The target was a bacterial thioredoxin-like fold domain-containing protein.

Target sequence: MLTVRILGPGCVSCNRLHKTLIDILDELGLAADVENIHDLDEIWRHGVMMTPALVINGETKSAGRLPTPAQIKEWLQTAAAQSSG

Starting antibody Fv, with VH and VL each numbered sequentially: VH: DVQLQESGPSLVKPSQTLSLTCSVTGDSITSGSWSWIRKFPGNRLEYMGYVDIDGKPYYNPSLKSRISITRDTSKNQYYLDLNSVTTEDTATYYCANLNKDYWGQGTLVTVSA VL: DIVLTQSPATLSVTPGNSVSLSCRASQSVSKYLHWYQQKSHESPRLLIKFASRSVSGIPSRFSGSGSGTDFTLSINSVETEDFGMYFCQQGAFHHLTFGGGTKLEIK

The predicted pose of the binder on its target:
């Protein structure tokens, strides 16, 4: 199962990213554990210095700017293929 | 004890690339995120970017087309390359780990013809 | 970008007196605001994290308050070693930005 974490202070951008992510997961038919992370100490433990940040299966894919839906789709498809073997 | 030390040229000509090295001792550069920050004449600070624990760089958008931050884990070093410099890039450059409040001493780089 | 505006630009104080330094953010940063000190010929050091959390090794005369857009660093009974530059910095929002700084100097 994919893990997806959205790191940031819970601003409008973080919420939009979350909704975009859910929509893409539904489009692709992928199951994922999606969570918003707002705690800065926890964000620091991920080593992220810029938000909003998107972390898929423990790997930071973007930070400081919102990725495009096309980028998100590509990253999720790649991560799902790696998980399936 | 963790020590960060910047090294590189103190003088760079306009249009050239400014290249700096940060040497880290006492901690592994794979254990956290490592930043470059500069202080201009007049005491203004600018965050330039960082390299994360996976070696992926993240940049200040104002510098995006000119900046590269990379690392060499075998040497425990990370690097700044700033392309096409102008006199407005004259500053003291710091390497830092902000999560642990580690800072280098800073190195003054002057961009002048 | 989030702009951090510090005031005053320069603050003159007699040692022993107390002062407050202001940082205003152009949009809410919640409590994700940190304070740094930089003395002449030294690197910055962290004084206060997350608006009001103390940092190990920093004298208790330093304290922080605020949330959202308005933040204050307070120094009770300023000592001669406290003179220098003070910067606020917002963390984790978009990319990191610093305030323009307040110079604390002897009156």
């Amino acid at each position: 199962m994919l893990t997806v974490r959205i790191l940031g202070p819970g601003c409008v951008s973080c919420n939009r990213l979350h909704k975009t992510l859910i929509d893409i997961l539904d489009e692709l038919g992928l199951a994922a554990d999606v969570e918003n992370i707002h705690d800065l100490d926890e964000i620091w433990r991920h080593g992220v210095m810029m938000t909003p940040a998107l972390v898929i299966n423990g790997e930071t894919k973007s930070a400081g700017r919102l990725p495009t839906p096309a980028q998100i789709k590509e990253w999720l498809q790649t991560a799902a293929a790696q998980s399936s073997g | 004890d963790v020590q960060l030390q910047e090294s590189g040229p103190s003088l760079v000509k306009p249009s050239q690339t400014l290249s700096l090295t940060c040497s880290v001792t006492g901690d592994s550069i794979t254990s956290g995120s490592w930043s470059w920050i500069r202080k201009f004449p007049g005491n203004r600070l600018e965050y330039m970017g960082y390299v994360d624990i996976d070696g992926k760089p993240y940049y200040n958008p104002s510098l995006k087309s000119r900046i590269s931050i990379t690392r060499d884990t075998s040497k425990n070093q990370y690097y700044l390359d700033l392309n096409s410099v102008t006199t407005e890039d004259t500053a003291t450059y710091y390497c830092a780990n902000l999560n642990k409040d580690y800072w280098g001493q800073g190195t003054l780089v002057t961009v002048s013809a | 970008d989030i702009v951090l505006t510090q005031s005053p630009a320069t603050l003159s104080v007699t040692p022993g007196n107390s002062v407050s330094l202001s940082c205003r953010a152009s949009q809410s940063v919640s409590k994700y605001l940190h304070w740094y000190q930089q003395k002449s010929h030294e690197s910055p050091r962290l004084l206060i994290k997350f608006a009001s959390r103390s940092v190990s090794g920093i004298p208790s005369r330093f304290s922080g308050s605020g949330s959202g857009t308005d933040f204050t660093l307070s120094i009770n009974s300023v000592e001669t070693e406290d003179f220098g530059m003070y910067f606020c910095q917002q963390g984790a929002f978009h990319h990191l930005t610093f305030g323009g700084g307040t110079k604390l100097e002897i009156k």

All structures and effects on binding described here were computed, not measured.

## Candidate 1: VH 56, VL 32 and 94

The changes were VH Lys56Asp, VL Tyr32Lys and VL His94Thr. VH Lys56 had hydrogen-bonded to the backbone of target Lys61, VL Tyr32 had rested against target Pro9 and Leu40, and VL His94 had grazed target Met50, Thr51 and Gly64.

Predicted binding was weaker than for the starting design, which was kept. No reliable pose emerged, but a charged lysine may have been a poor substitute for an aromatic ring beside two nonpolar residues.

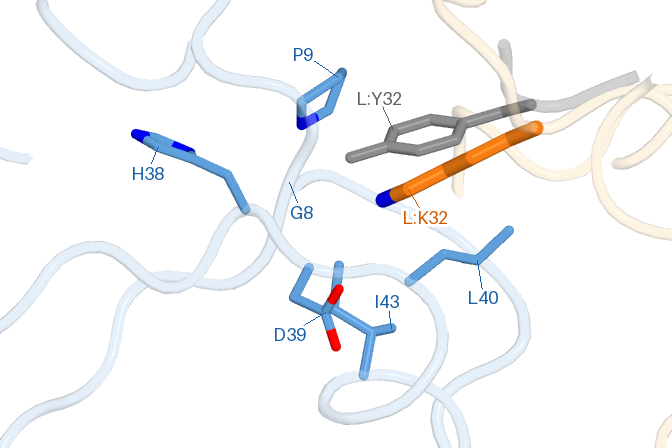
VL Tyr32Lys overlaid on the earlier pose near target Pro9 and Leu40, with the old side chain gray, the new one orange and target residues blue. Dashes in these pictures mark polar contacts in a single prediction; the text counts only contacts that most of the models share.

## Candidate 2: VH 58, VL 96

VH Tyr58Asp replaced a ring lying against target Ser62, while VL Leu96Phe enlarged a residue touching target Met49.

The modelled interface deteriorated, and both changes were dropped. The antibody could not be placed with confidence, so lost packing at Ser62 and crowding at Met49 remained only possible explanations.

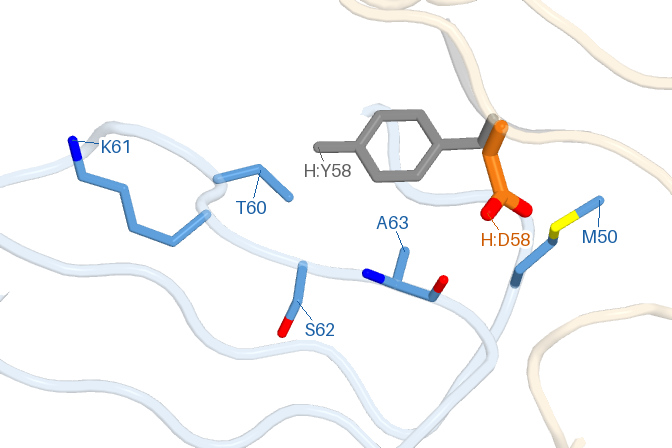
VH Tyr58Asp overlaid on the earlier pose near target Met50, Ser62 and Ala63.

## Candidate 3: VH 52 and 99

Two lysines entered through VH Asp52Lys and VH Asn99Lys. The aspartate, in CDR-H2, had scarcely reached target Thr60, while the asparagine, in CDR-H3, had packed against target Met49.

Predicted affinity fell, leaving the starting design in place. There was no dependable pose to inspect, although burying a charge beside methionine would plausibly be costly.

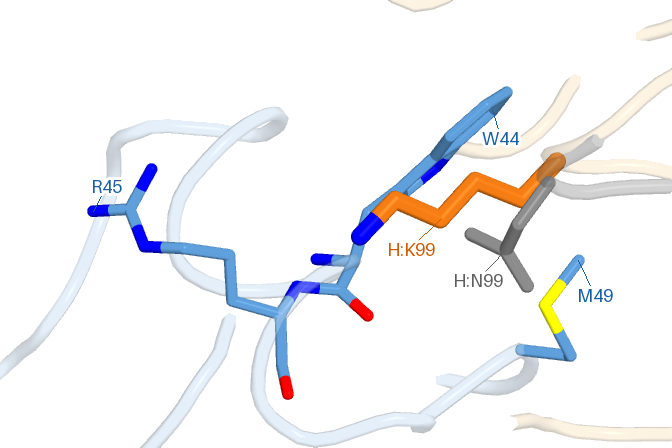
VH Asn99Lys overlaid on the earlier pose near target Trp44, Arg45 and Met49.

## Candidate 4: VL 31, 32 and 94

This candidate combined VL Lys31Ser, Tyr32Phe and His94Asp. The lysine had no consistent contact, the tyrosine lay on target Pro9 and Leu40, and the histidine brushed target Met50, Thr51 and Gly64.

Predicted binding was essentially unchanged, and nothing was carried forward. Phenylalanine kept the tyrosine's partners and added target Ile43 and Thr51, while serine stayed unengaged and aspartate made only glancing contacts. The ring at VL 32 may therefore have mattered more than its hydroxyl at this stage.

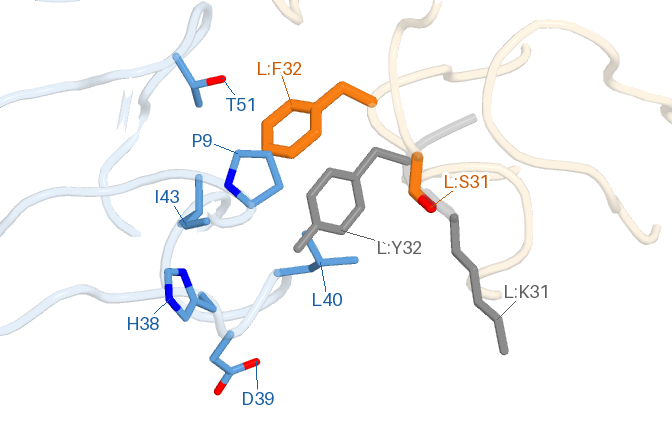
VL Tyr32Phe and Lys31Ser, shown with target Pro9, Leu40, Ile43 and Thr51.

## Candidate 5: VH 54 and 99, VL 94

Next came VH Asp54Trp, VH Asn99Ile and VL His94Gly. The aspartate had skimmed target Glu59 and Thr60, the asparagine had met target Met49, and the histidine had sat loosely by target Thr51.

The modelled interaction got stronger, making this the best design so far. VH Trp54 covered target Gly58, Glu59 and Thr60, VH Ile99 packed against target Trp44 and Met49, and VL Gly94 formed a backbone-to-backbone hydrogen bond with target Thr51. Added nonpolar packing, removal of an acid near Glu59 and a closer backbone approach could each have contributed.

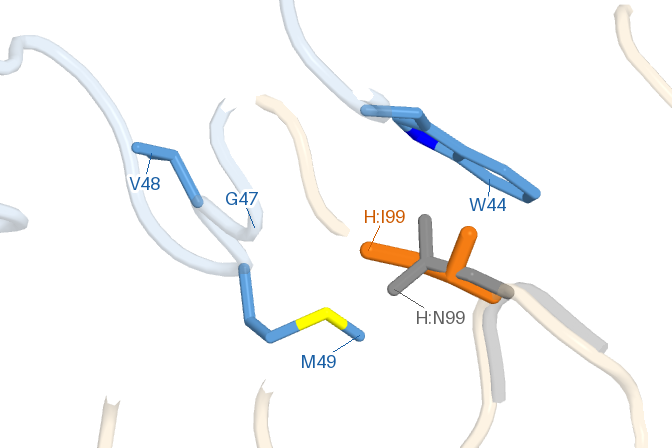
VH Asn99Ile beside target Trp44, Gly47 and Met49.

## Candidate 6: VH 33, VL 94

VH Ser33Asp altered a CDR-H1 residue hydrogen-bonded to the backbone of target Gly47. VL Gly94Ser added a side chain where the antibody's backbone bonded to target Thr51.

The result was a large predicted loss, and neither change was kept. No trustworthy pose was found. Both sites involved close approaches to the target's backbone, which may have left little tolerance for charge or bulk.

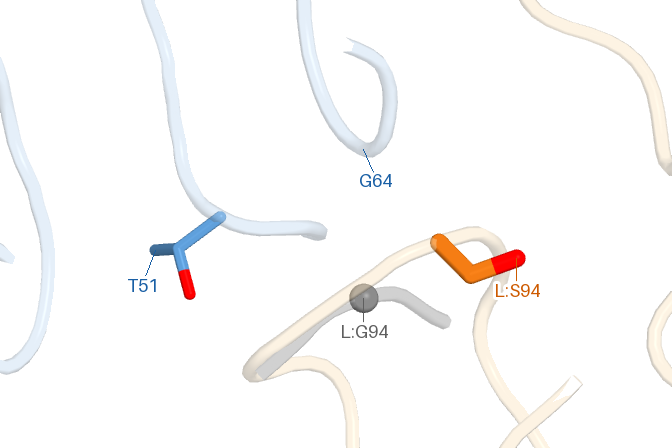
VL Gly94Ser with target Thr51 and Gly64.

## Candidate 7: VH 56, VL 30

VH Lys56His was paired with VL Ser30Thr. The lysine had hydrogen-bonded to the backbone of target Thr60 and Lys61, whereas the serine had no stable partner.

Predicted affinity rose, and both changes were carried forward. VH His56 hydrogen-bonded to target Glu59, and VL Thr30 met target Pro9, perhaps helped by its extra methyl group. Either contact might have outweighed a new, potentially repulsive approach of VH Lys64 to target Arg65.

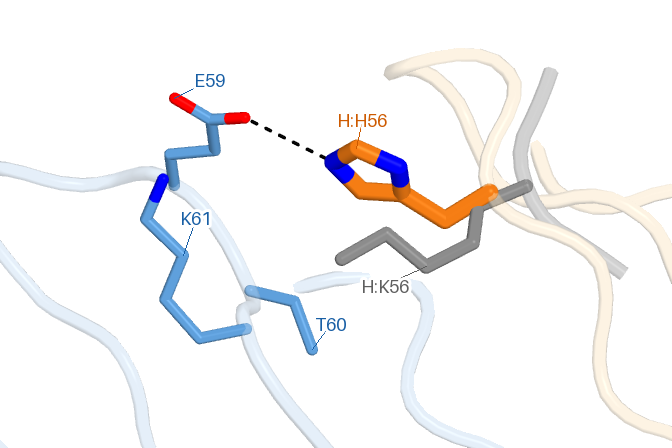
VH Lys56His beside target Glu59, Thr60 and Lys61.

## Candidate 8: VH 58 and 98

VH Tyr58Glu replaced the ring now resting on target Ser62 and Ala63, and VH Leu98Ile reshaped a side chain touching target Met49.

Predicted binding was weaker, so candidate 7 stayed. VH Glu58 nevertheless formed a salt bridge with target Arg65 and a hydrogen bond to the Ala63 backbone, and VH Ile98 still touched Met49. These contacts did not explain the loss, though isoleucine's different branching may have fitted less well.

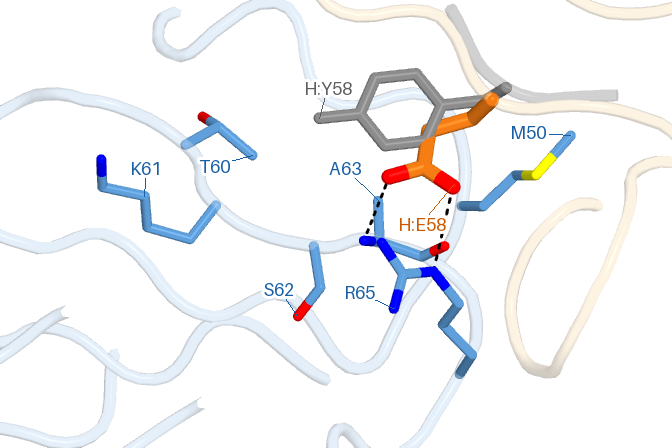
VH Tyr58Glu near target Ser62, Ala63 and Arg65.

## Candidate 9: VH 58 and 98, VL 31

VH Tyr58Glu and Leu98Ile were tried again, joined by VL Lys31Ser at a lysine that just reached target Leu40.

Against the best design so far, this was another predicted loss, and it was set aside. The glutamate again engaged target Ala63 and Arg65, while the serine found no regular partner. Trimming this peripheral lysine was evidently not enough to offset the VH pair.

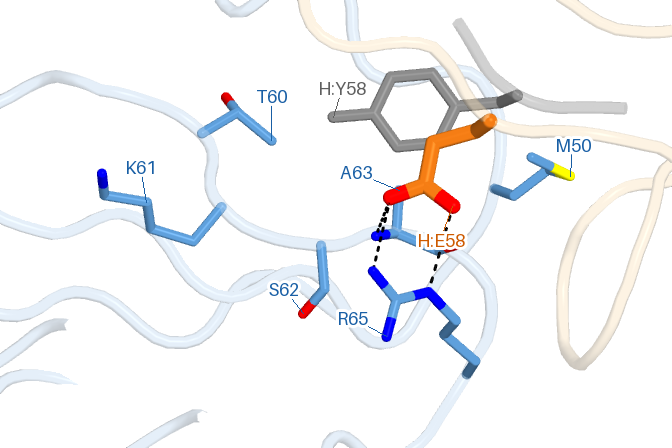
VH Tyr58Glu with target Met50, Ser62, Ala63 and Arg65.

## Candidate 10: VH 54 and 99, VL 94

VH Trp54Asp, VH Ile99Asn and VL Gly94His restored three starting residues. The tryptophan had covered target Gly58 and Glu59, the isoleucine had touched target Trp44, Gly47 and Met49, and the glycine had bonded to target Thr51.

Predicted affinity fell sharply, and the reversal was discarded. VH Asp54 sat near the like charge of Glu59, and VL His94 lacked the backbone bond. VH Asn99 gained hydrogen bonds to Trp44 and Gly47, but such bonds need not repay the cost of taking a polar group out of water. The comparison supported candidate 5's changes as a group.

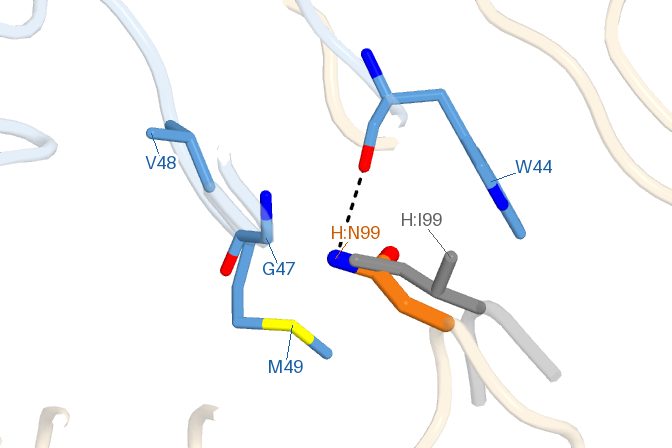
VH Ile99Asn beside target Trp44, Gly47 and Met49.

## Candidate 11: VH 33, VL 30

VH Ser33Arg and VL Thr30Met lengthened two small residues that had contacted target Gly47 and Pro9, respectively.

The modelled interface deteriorated markedly, and candidate 7 remained. Methionine still touched Pro9, and arginine kept a bond to the Gly47 backbone while reaching target Thr60. Elsewhere contacts shifted: some formed, but VH Tyr47, Tyr50 and Trp54 lost packing against target Met50, Met49 and Gly58, respectively. Accommodating the larger residues may have disturbed the surrounding fit.

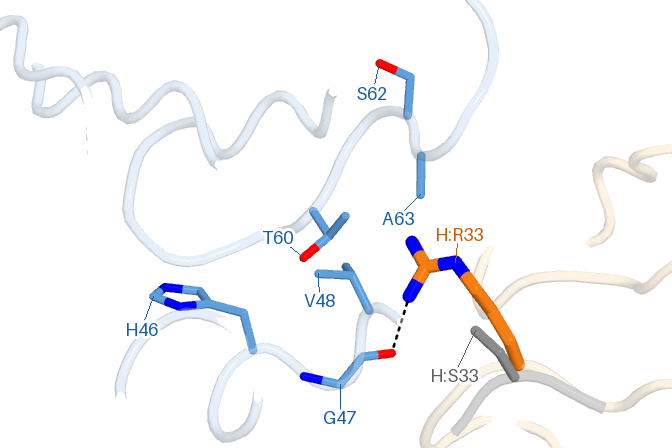
VH Ser33Arg near target Gly47 and Thr60, with the old binder overlaid on the new pose.

## Candidate 12: VH 50, 54 and 58

Three CDR-H2 aromatics were exchanged through VH Tyr50Arg, Trp54Glu and Tyr58Leu. On the target, the first had contacted Met49 and Met50, the second Gly58 and Glu59, and the third Ser62 and Ala63.

Predicted binding was far weaker, and the set was dropped. Without a credible pose the cause was uncertain, but arginine beside the methionines and an acid beside Glu59 both seemed unfavorable.

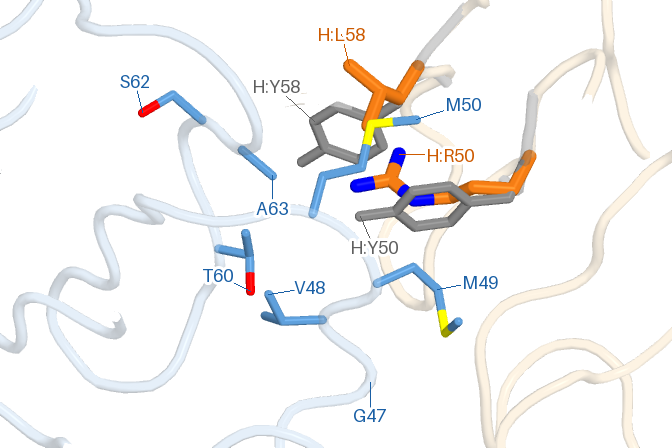
VH Tyr50Arg and Tyr58Leu overlaid on the earlier pose near target Met49, Met50, Ser62 and Ala63.

## Candidate 13: VH 58, VL 31 and 34

VH Tyr58Glu and VL Lys31Ser returned, now with VL His34Asn. The tyrosine had lain on target Ser62 and Ala63, the lysine had grazed target Leu40, and the histidine had touched target Trp44.

The modelled interface improved, giving a new best design so far. VH Glu58 bonded to target Ala63 and Arg65 as before and also packed against target Met50. VL Ser31 remained marginal, VL Asn34 stayed against Trp44, and VL Tyr32 gained a hydrogen bond to that tryptophan. Unlike candidate 9, this design had VL Asn34 and retained VH Leu98, so either or both could explain the difference.

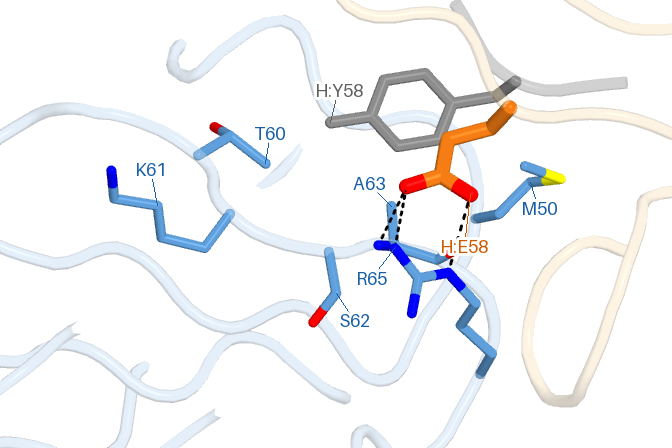
VH Tyr58Glu among target Met50, Ala63 and Arg65.

## Candidate 14: VH 52 and 57

VH Asp52Asn neutralized a residue in faint contact with target Thr60, and VH Pro57Thr replaced one with no persistent target contact.

A predicted gain followed, and both changes were kept. Neither new residue gained a contact itself. However, VH Trp54 regained target Gly58, VL His95 packed against target Met50 and VL Leu96 against target Met49, while VH His56 lost its contacts with target Glu59 and Thr60. The benefit was probably indirect, perhaps through a resettling of CDR-H2.

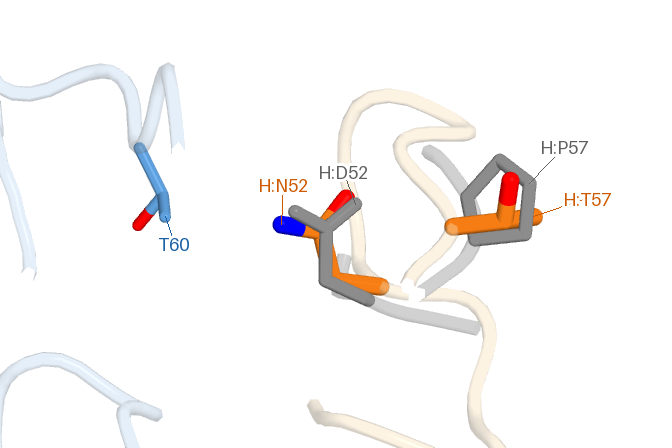
VH Asp52Asn and Pro57Thr, shown with target Thr60.

## Candidate 15: VH 50, VL 32 and 96

The changes were VH Tyr50Ile, VL Tyr32Val and VL Leu96Met. VH Tyr50 and VL Leu96 had both pressed against target Met49 and Met50. VL Tyr32 had touched target Leu40, Trp44 and Met49, hydrogen-bonding to Trp44 and the Met49 backbone.

The modelled interaction got much weaker, so candidate 14 stood. No pose was convincing, but losing two rings probably removed substantial packing, and valine cannot make side-chain hydrogen bonds.

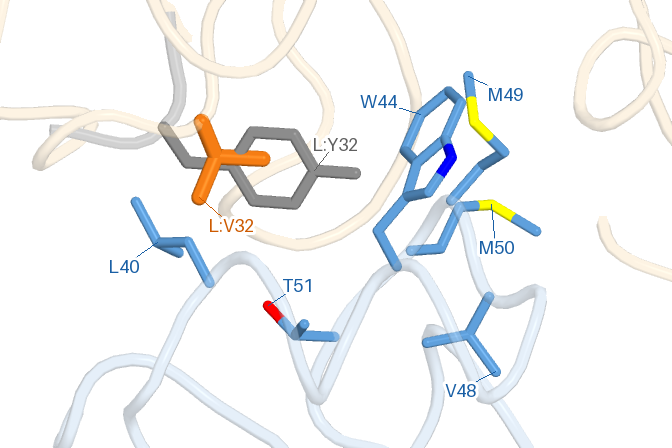
VL Tyr32Val near target Leu40, Trp44 and Met49.

## The resulting design

Candidate 14 was the best overall, with far stronger predicted binding than the start and a confidently modelled interface. It carried VH Asp52Asn, Asp54Trp, Lys56His, Pro57Thr, Tyr58Glu and Asn99Ile, together with VL Ser30Thr, Lys31Ser, His34Asn and His94Gly.

Final sequence: VH: DVQLQESGPSLVKPSQTLSLTCSVTGDSITSGSWSWIRKFPGNRLEYMGYVNIWGHTEYNPSLKSRISITRDTSKNQYYLDLNSVTTEDTATYYCANLIKDYWGQGTLVTVSA VL: DIVLTQSPATLSVTPGNSVSLSCRASQSVTSYLNWYQQKSHESPRLLIKFASRSVSGIPSRFSGSGSGTDFTLSINSVETEDFGMYFCQQGAFGHLTFGGGTKLEIK

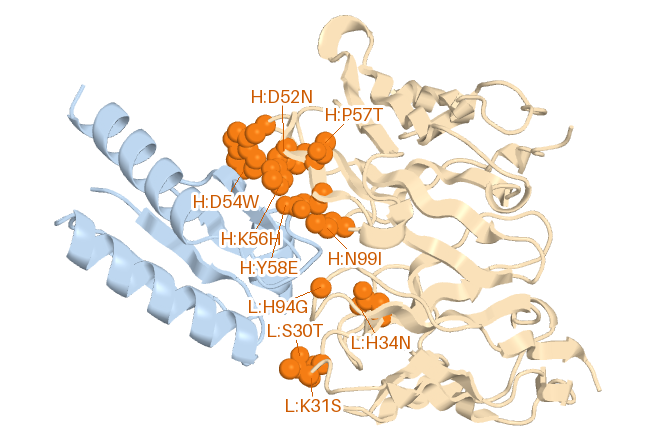
The final complex, with the target pale blue, the binder pale orange and side chains that differ from the start as orange spheres.

## What the predictions favored

The predictions favored aromatic and aliphatic side chains around target Leu40, Trp44, Met49 and Met50. Rings at VH 50, VL 32 and VL 50 supplied this cover, along with VH Leu98, VH Ile99 and VL Leu96. Nearby, VH Trp54 lay over target Gly58 and Glu59, and VL Thr30 met target Pro9.

Small residues appeared to suit close approaches to the target's backbone: VH Ser33 at Gly47, and VL Gly91, Ala92 and Gly94 at Thr51. Complementary charges completed the modelled interface, with VL Lys49 at target Asp41, VL Arg53 at target Asp39 and Asp41, and VH Glu58 at target Arg65. That glutamate accompanied a predicted gain only alongside VH Leu98 and VL Asn34.

The predictions disfavored designs that put charges against the nonpolar patch, removed its covering rings, enlarged VH Ser33 or VL Gly94, or placed an acid at VH 54 near target Glu59. Because every candidate combined changes, these preferences for individual positions remained inferences.